Substitutions in a minibinder against an archaeal thioredoxin-dependent peroxiredoxin

Target, a thioredoxin-dependent peroxiredoxin from Archaea: MSEPVTLENGDKSPTFDTLDSKGNQHKLTDILDSGQKVILYFYPKDSTPGCTVQACDFTESMARLSSHGFQVFGVSKDSVKSHENFIDKQEISFPLLMDEDGAIHEAFGTWRTKMNYGREYMGCARSTFVIGEDGTLIFARYNVKAKGHVSMLMRELGIDE

Starting minibinder: DDDEMYDQVDDLAEPIDYASKNGLFTREFNEHLARVIRRMLRRVGNRAQMLRDELEKLLRQVQ

Predicted structure:
């Protein structure tokens, strides 16, 4: 396997064109053409405690993020049913994108070798990318913490709490 | 502390899910994970029910 892509601030963002778990299409270039910015975050698995806290924190901040021109998308390799259960149980207010084949993970370089509790495996590096209107990454960070992430991100973006 | 446990429990869940999906459970892995999970359950006590629920679910997966 070749080394995964590693994106940095200032890089041209990869694109995506996929469905969310409700069947709605989301194409990055269309969103950016409409004048919006994108927060795209990658998390390992629906409904685990860290992933739940992160999604809930984004949900709580959606009014503020939307008022600053951001759309938020979460990405994992979970099924439609898993995403829908997660959305319903936690009342998540933003789309969760389908990436069962891992093409979006590959493009953003978030599918990586991980080592936890004596086991090496391939998995999602919890990551966040903020894509400006011109398609340039304003923010790119791999291996972020789940707890406190949204507060940190909003400070980096200059958004008051 | 409890804030770190949210990430730690997610980091625990992921390799268990990987082992389940790929048929890679072994006695040594399961015994190791069971010890880790039981230690975390003692630390969390009766606080943070979401953490307890996930840890108990994971423990059942590794017996």
């Amino acid at each position: 396997m070749s080394e995964p892509v590693t994106l940095e601030n200032g890089d041209k963002s990869p694109t995506f064109d996929t469905l969310d778990s409700k069947g709605n299409q989301h194409k990055l270039t269309d969103i950016l053409d409409s004048g919006q910015k994108v927060i795209l975050y990658f998390y390992p698995k629906d409904s685990t405690p860290g992933c739940t806290v992160q999604a809930c924190d984004f949900t709580e901040s959606m009014a503020r993020l939307s008022s600053h021109g951001f759309q938020v998308f979460g990405v994992s390799k979970d099924s439609v049913k898993s995403h829908e259960n997660f959305i319903d149980k936690q009342e998540i207010s933003f789309p969760l994108l389908m990436d069962e084949d891992g093409a979006i993970h590959e493009a953003f370089g978030t599918w990586r070798t991980k080592m936890n509790y004596g086991r090496e495996y391939m998995g999602c590096a919890r990551s966040t990318f903020v894509i400006g209107e011109d398609g340039t990454l304003i923010f790119a960070r791999y291996n972020v913490k789940a707890k406190g992430h949204v507060s940190m991100l909003m400070r980096e973006l200059g958004i008051d709490e | 502390d409890d804030d770190e446990m949210y990430d730690q429990v997610d980091d625990l869940a992921e390799p268990i899910d990987y082992a389940s999906k790929n048929g890679l459970f072994t006695r040594e892995f399961n015994e190791h994970l069971a010890r880790v999970i039981r230690r975390m359950l003692r630390r969390v006590g009766n606080r943070a029910q979401m953490l307890r629920d996930e840890l108990e679910k994971l423990l059942r997966q590794v017996q």

However plausible, the structures and binding effects described here are computed predictions, not measurements.

Round 1. The binder substitution N46G is predicted to be tolerated, with essentially no effect. Neither asparagine nor glycine at this loop position makes a lasting contact with the target. The starting design remains the parent sequence, the best design so far, on which each new round is built.

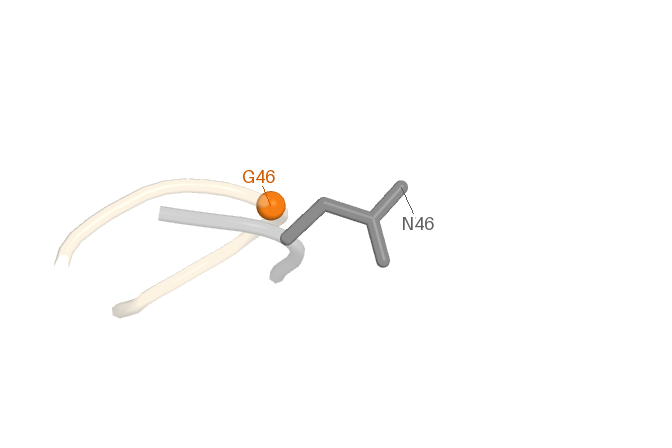
N46G, with the old side chain gray and the new one orange; target residues, blue in other close-ups, are too distant to draw. Here and below, any dashes link polar atoms that lie close in one sampled model; the discussion ignores those that don't recur across predictions.

Round 2. D7A and L12V in helix 1, with M40R in helix 2, are predicted to be severely damaging. In the parent sequence, D7 rests against target K145 and A146 and hydrogen-bonds to the A146 backbone, while L12 lies against target Y117, which M40 only grazes. The variant cannot be placed reliably on the target, so its contacts are unknown, and no single substitution can be blamed.

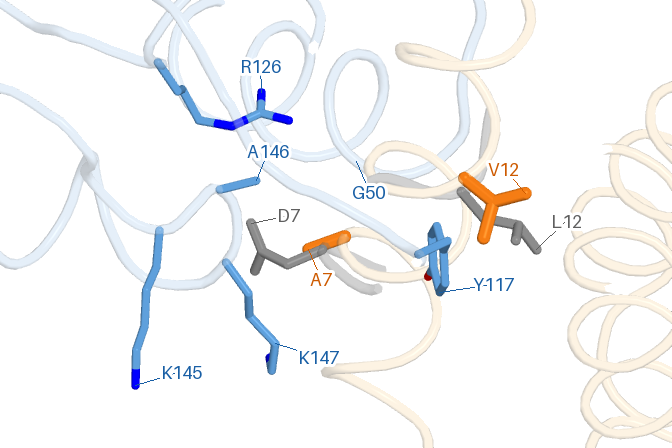
D7A and L12V, with target Y117, R126, K145 and A146.

Round 3. D11S in helix 1 is predicted to be neutral. The aspartate sits against target N116, whereas the smaller serine only brushes N116 and Y117, suggesting that this contact contributes little. The parent sequence is unchanged.

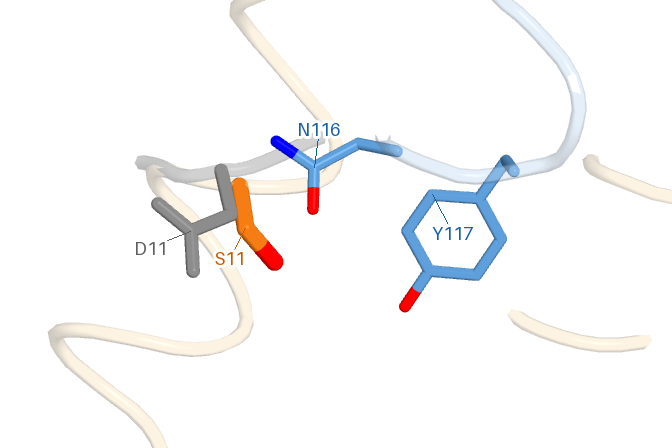
D11S, with target N116 and Y117.

Round 4. Together, D3A, M40K and E54Y, one in each helix, are predicted to be advantageous. A3 keeps the contact with target K147, and K40, like the methionine, scarcely reaches target Y117. Y54 covers target T48 as well as the P49 that glutamate touched. An aromatic ring may suit this proline-containing surface better than a carboxylate does, but its contribution is not isolated. All three substitutions enter the parent sequence.

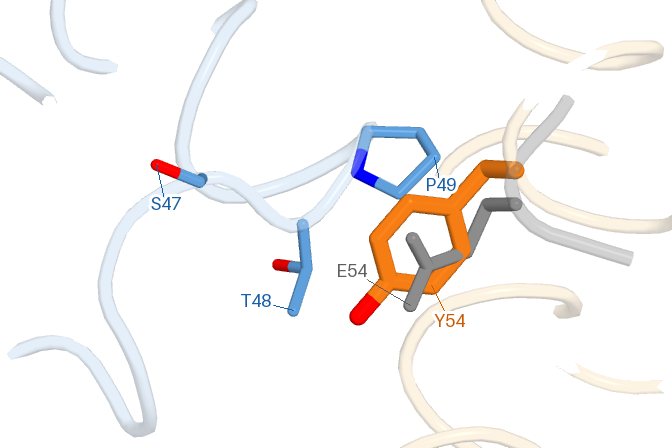
E54Y, with target S47, T48 and P49.

Round 5. V36I in helix 2 is predicted to be tolerated, without benefit, and is not kept. Both branched hydrophobic side chains lie against target Y117, and the extra carbon finds no new partner.

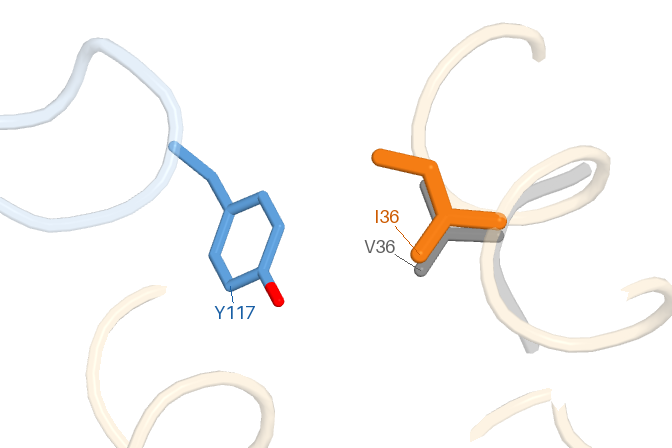
V36I beside target Y117.

Round 6. The combination of E14Q, L24E and V36I is predicted to be damaging. In helix 1, Q14 trades a salt bridge with target K114 for a hydrogen bond and loses the hydrogen bond to target Y121. Loop residue E24 gains a salt bridge with target R119, and I36 stays against target Y117. Since V36I alone is neutral, losing the charge at position 14 is a plausible cause, though L24E cannot be excluded.

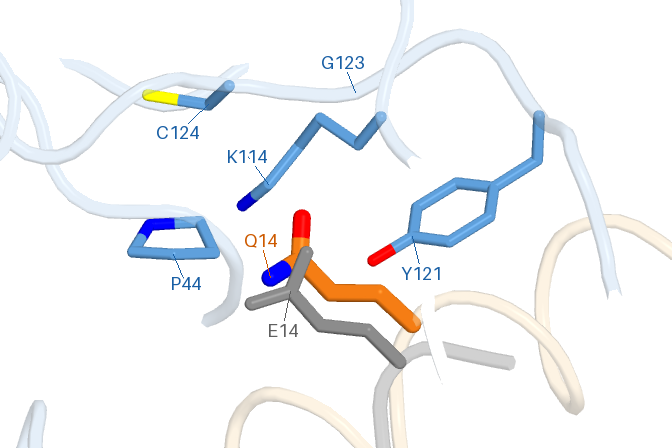
E14Q, with target P44, K114, Y121, G123 and C124.

Round 7. H32Q in helix 2 is predicted to be damaging. Histidine makes only glancing contact with target Y117, and glutamine with Y117 and R119. Several helix 1 contacts shift, with binder P15 leaving target N116 and R119, but the contacts offer no clear explanation.

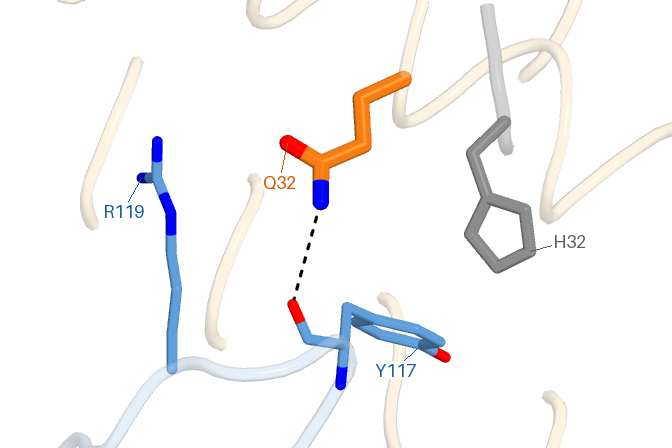
H32Q, with target Y117 and R119.

Round 8. For Y18A in helix 1, the predicted effect is damaging. Tyrosine lies against target R119 and Y121, whereas alanine hardly reaches Y121, and the backbone of binder L24 loses its hydrogen bond to R119. The ring probably supplies useful coverage of this target strand.

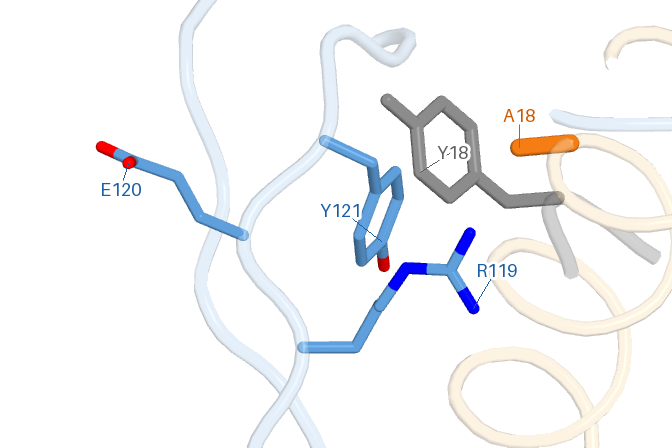
Y18A, with target R119, E120 and Y121.

Round 9. D7Y in helix 1 is predicted to be severely damaging. Tyrosine still touches target A146 but gives up the hydrogen bond to its backbone and the contact with target K145. This site, flanked by basic residues, appears to prefer a compact, negatively charged hydrogen-bond acceptor.

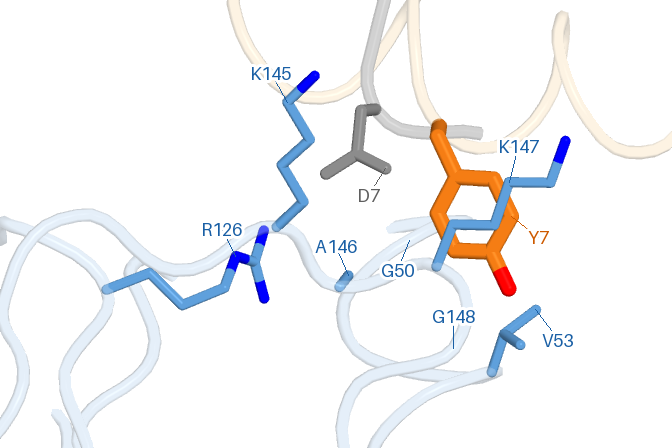
D7Y, with target R126, K145, A146 and K147.

Round 10. P15L in helix 1 is predicted to be advantageous. Proline contacts target N116, R119 and Y121; leucine keeps the last two and reaches Y117 in place of N116. Elsewhere, binder D7 gains a salt bridge with target R126, while binder E14 and L24 each lose a hydrogen bond. Leucine may offer the target tyrosines more nonpolar surface, and removing a proline may also steady the helix. P15L joins the parent sequence.

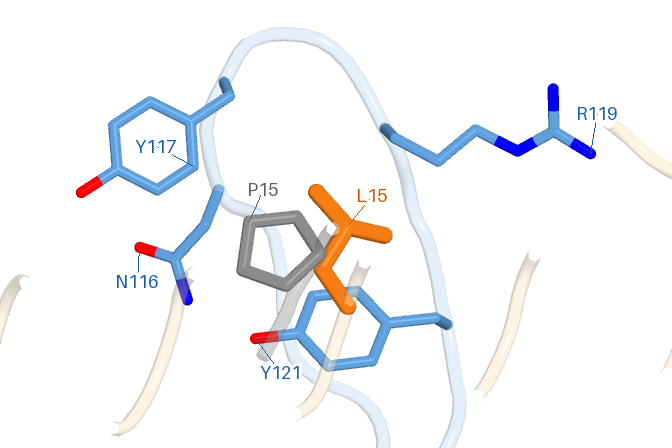
P15L, with target N116, Y117, R119 and Y121.

Round 11. On the new parent sequence, V36I is predicted to be neutral and is not retained. Contact between position 36 and target Y117 persists, and binder K40 loses a hydrogen bond to that tyrosine at no evident cost.

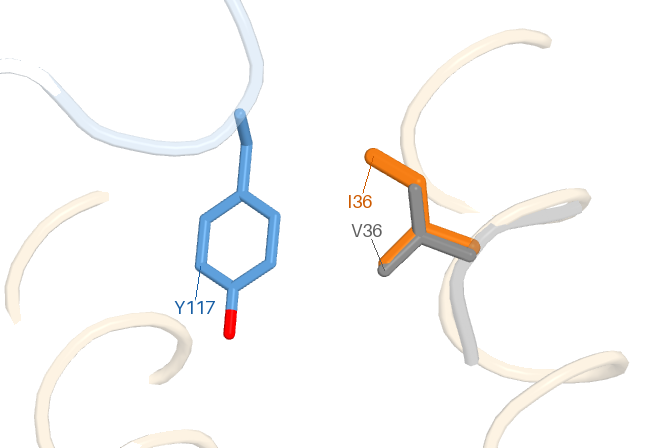
V36I, with target Y117.

Round 12. A19H in helix 1, with L24E and F25M in the following loop, is predicted to be tolerated, with no net change. Unlike alanine, H19 reaches target R119 and Y121 and hydrogen-bonds to the target E120 backbone. E24 largely loses leucine's contact with R119, and neither residue at position 25 engages the target steadily. Binder L15 moves from target Y117 and R119 to N116, so gains and losses may cancel. None of the three is kept.

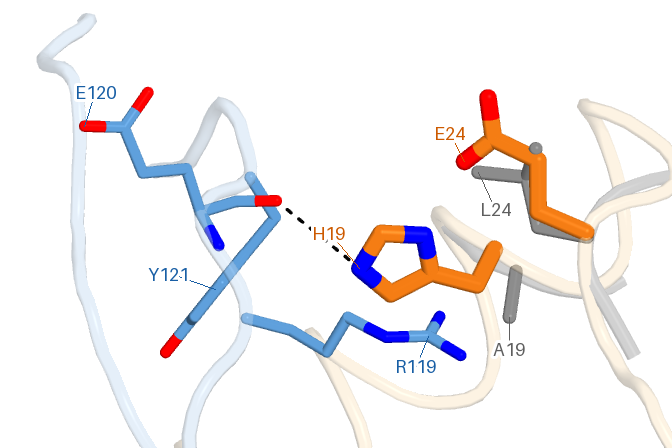
A19H and L24E, with target R119, E120 and Y121.

Round 13. V9T, D10E and L12Y, all in helix 1, are predicted to be severely damaging. T9 stays against target P49. E10 preserves the aspartate's hydrogen bonds to target T48 and the G50 and C51 backbone, along with its salt bridge to target R126. Y12 adds a hydrogen bond to target Y117, while binder Q8 and K40 lose theirs. These contacts do not account for so large an effect, and the substitutions are not separated.

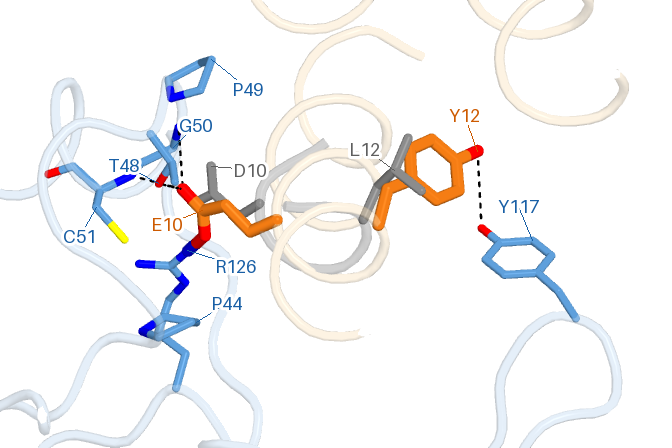
D10E and L12Y, with target T48, G50, C51, Y117 and R126.

Round 14. Alone, A19H is predicted to be neutral. Where alanine has no steady contact, histidine touches and hydrogen-bonds to target R119. Binder L15 shifts as in round 12, possibly offsetting the new bond, and the parent sequence stands.

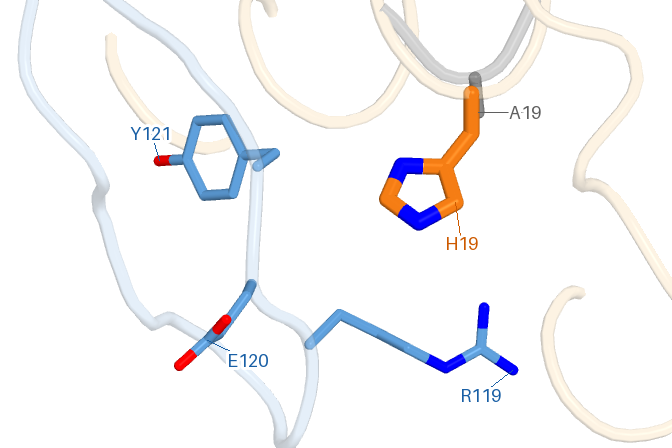
A19H, with target R119, E120 and Y121.

Round 15. The helix 1 set Y6L, D10Q and E14W is predicted to be severely damaging. L6 retains the tyrosine's partners, target P49, G50, V53 and K147. Q10 still bonds to target T48 but loses the G50 and C51 backbone bonds and the R126 salt bridge. W14 spreads onto target K45 and W111 but forfeits the K114 salt bridge, and binder D7 loses its bonds to target R126 and A146. Removing two carboxylates probably disrupts a polar network that added bulk cannot replace.

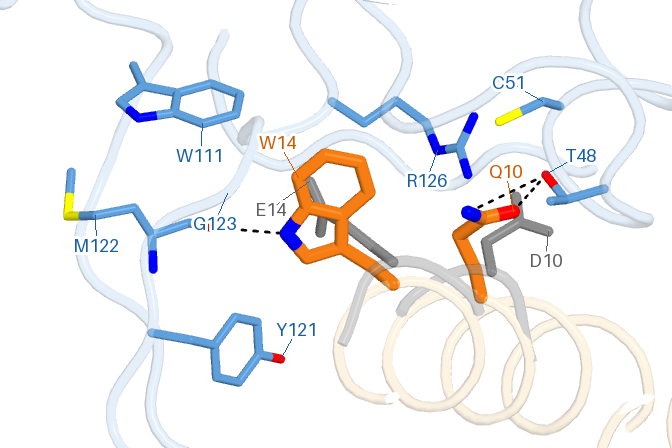
E14W and D10Q, with target T48, C51, W111, Y121 and R126.

Round 16. D7Y and D10S in helix 1, combined with F29M in helix 2, are predicted to be damaging. Y7 touches target G50 and R126 but lacks the R126 salt bridge and the A146 backbone bond. S10 keeps the hydrogen bonds to target T48, G50 and C51 but also loses its bridge to R126. M29, like phenylalanine, lies against target R119. Lost charge pairing is a likely cause, although the contacts leave unclear why the penalty is milder than for D7Y alone on an earlier parent sequence.

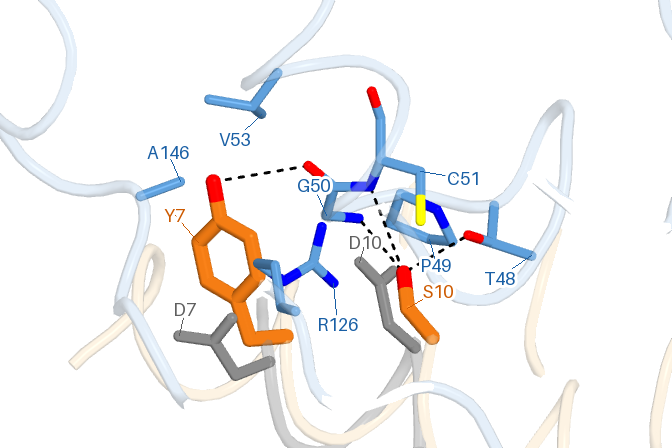
D10S and D7Y, with target T48, G50, C51, R126 and A146.

Round 17. L12W in helix 1 is predicted to be severely damaging. Tryptophan keeps leucine's contact with target Y117 and adds a hydrogen bond to target N116. Binder Q8 and L15 lose contacts, but the same losses are tolerated in round 14 and hardly explain the result. The site may require leucine's particular size and shape.

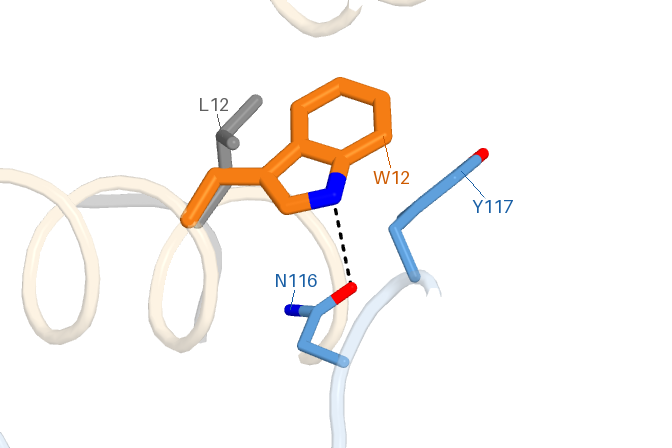
L12W, with target N116 and Y117.

The best design is the parent sequence from round 10, which carries D3A, P15L, M40K and E54Y and is predicted to be far better than the starting design.

Final minibinder: DDAEMYDQVDDLAELIDYASKNGLFTREFNEHLARVIRRKLRRVGNRAQMLRDYLEKLLRQVQ

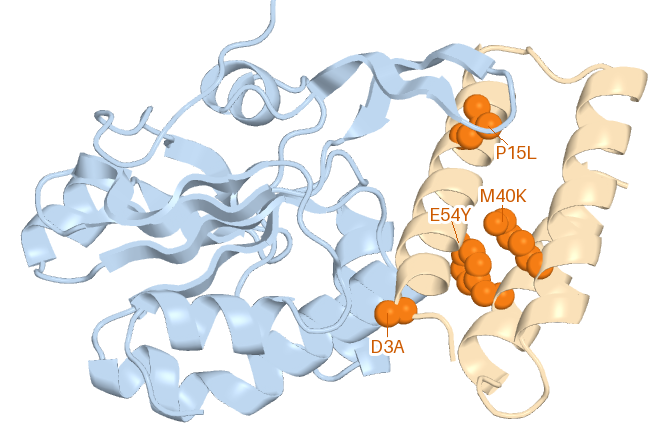
The final complex, with the target pale blue, the binder pale orange and side chains that differ from the start as orange spheres.

The predictions favor an interface carried by binder helix 1, with three acidic side chains. D7 pairs with target R126 and the A146 backbone, D10 with target R126, T48 and the G50 and C51 backbone, and E14 with target K114. The evidence is most direct for D7, since D10 and E14 are changed only in combinations.

Beside these charges, the predictions favor leucines at binder positions 12 and 15 and tyrosine at 18, covering the target patch formed by Y117, R119 and Y121. Binder Y6, V9, M50, L51 and Y54 surround target P49 with largely nonpolar surface, although none is tested alone. Histidine is preferred to glutamine at binder position 32 for unclear reasons, while the substitutions tried alone at 11, 19, 36 and 46 make little difference.

The changes to avoid, on these predictions, are neutralizing the three acidic residues, putting a large aromatic at binder position 7 or 12, truncating position 18 and leaving proline at 15. An added hydrogen bond or salt bridge does not by itself signal better predicted binding.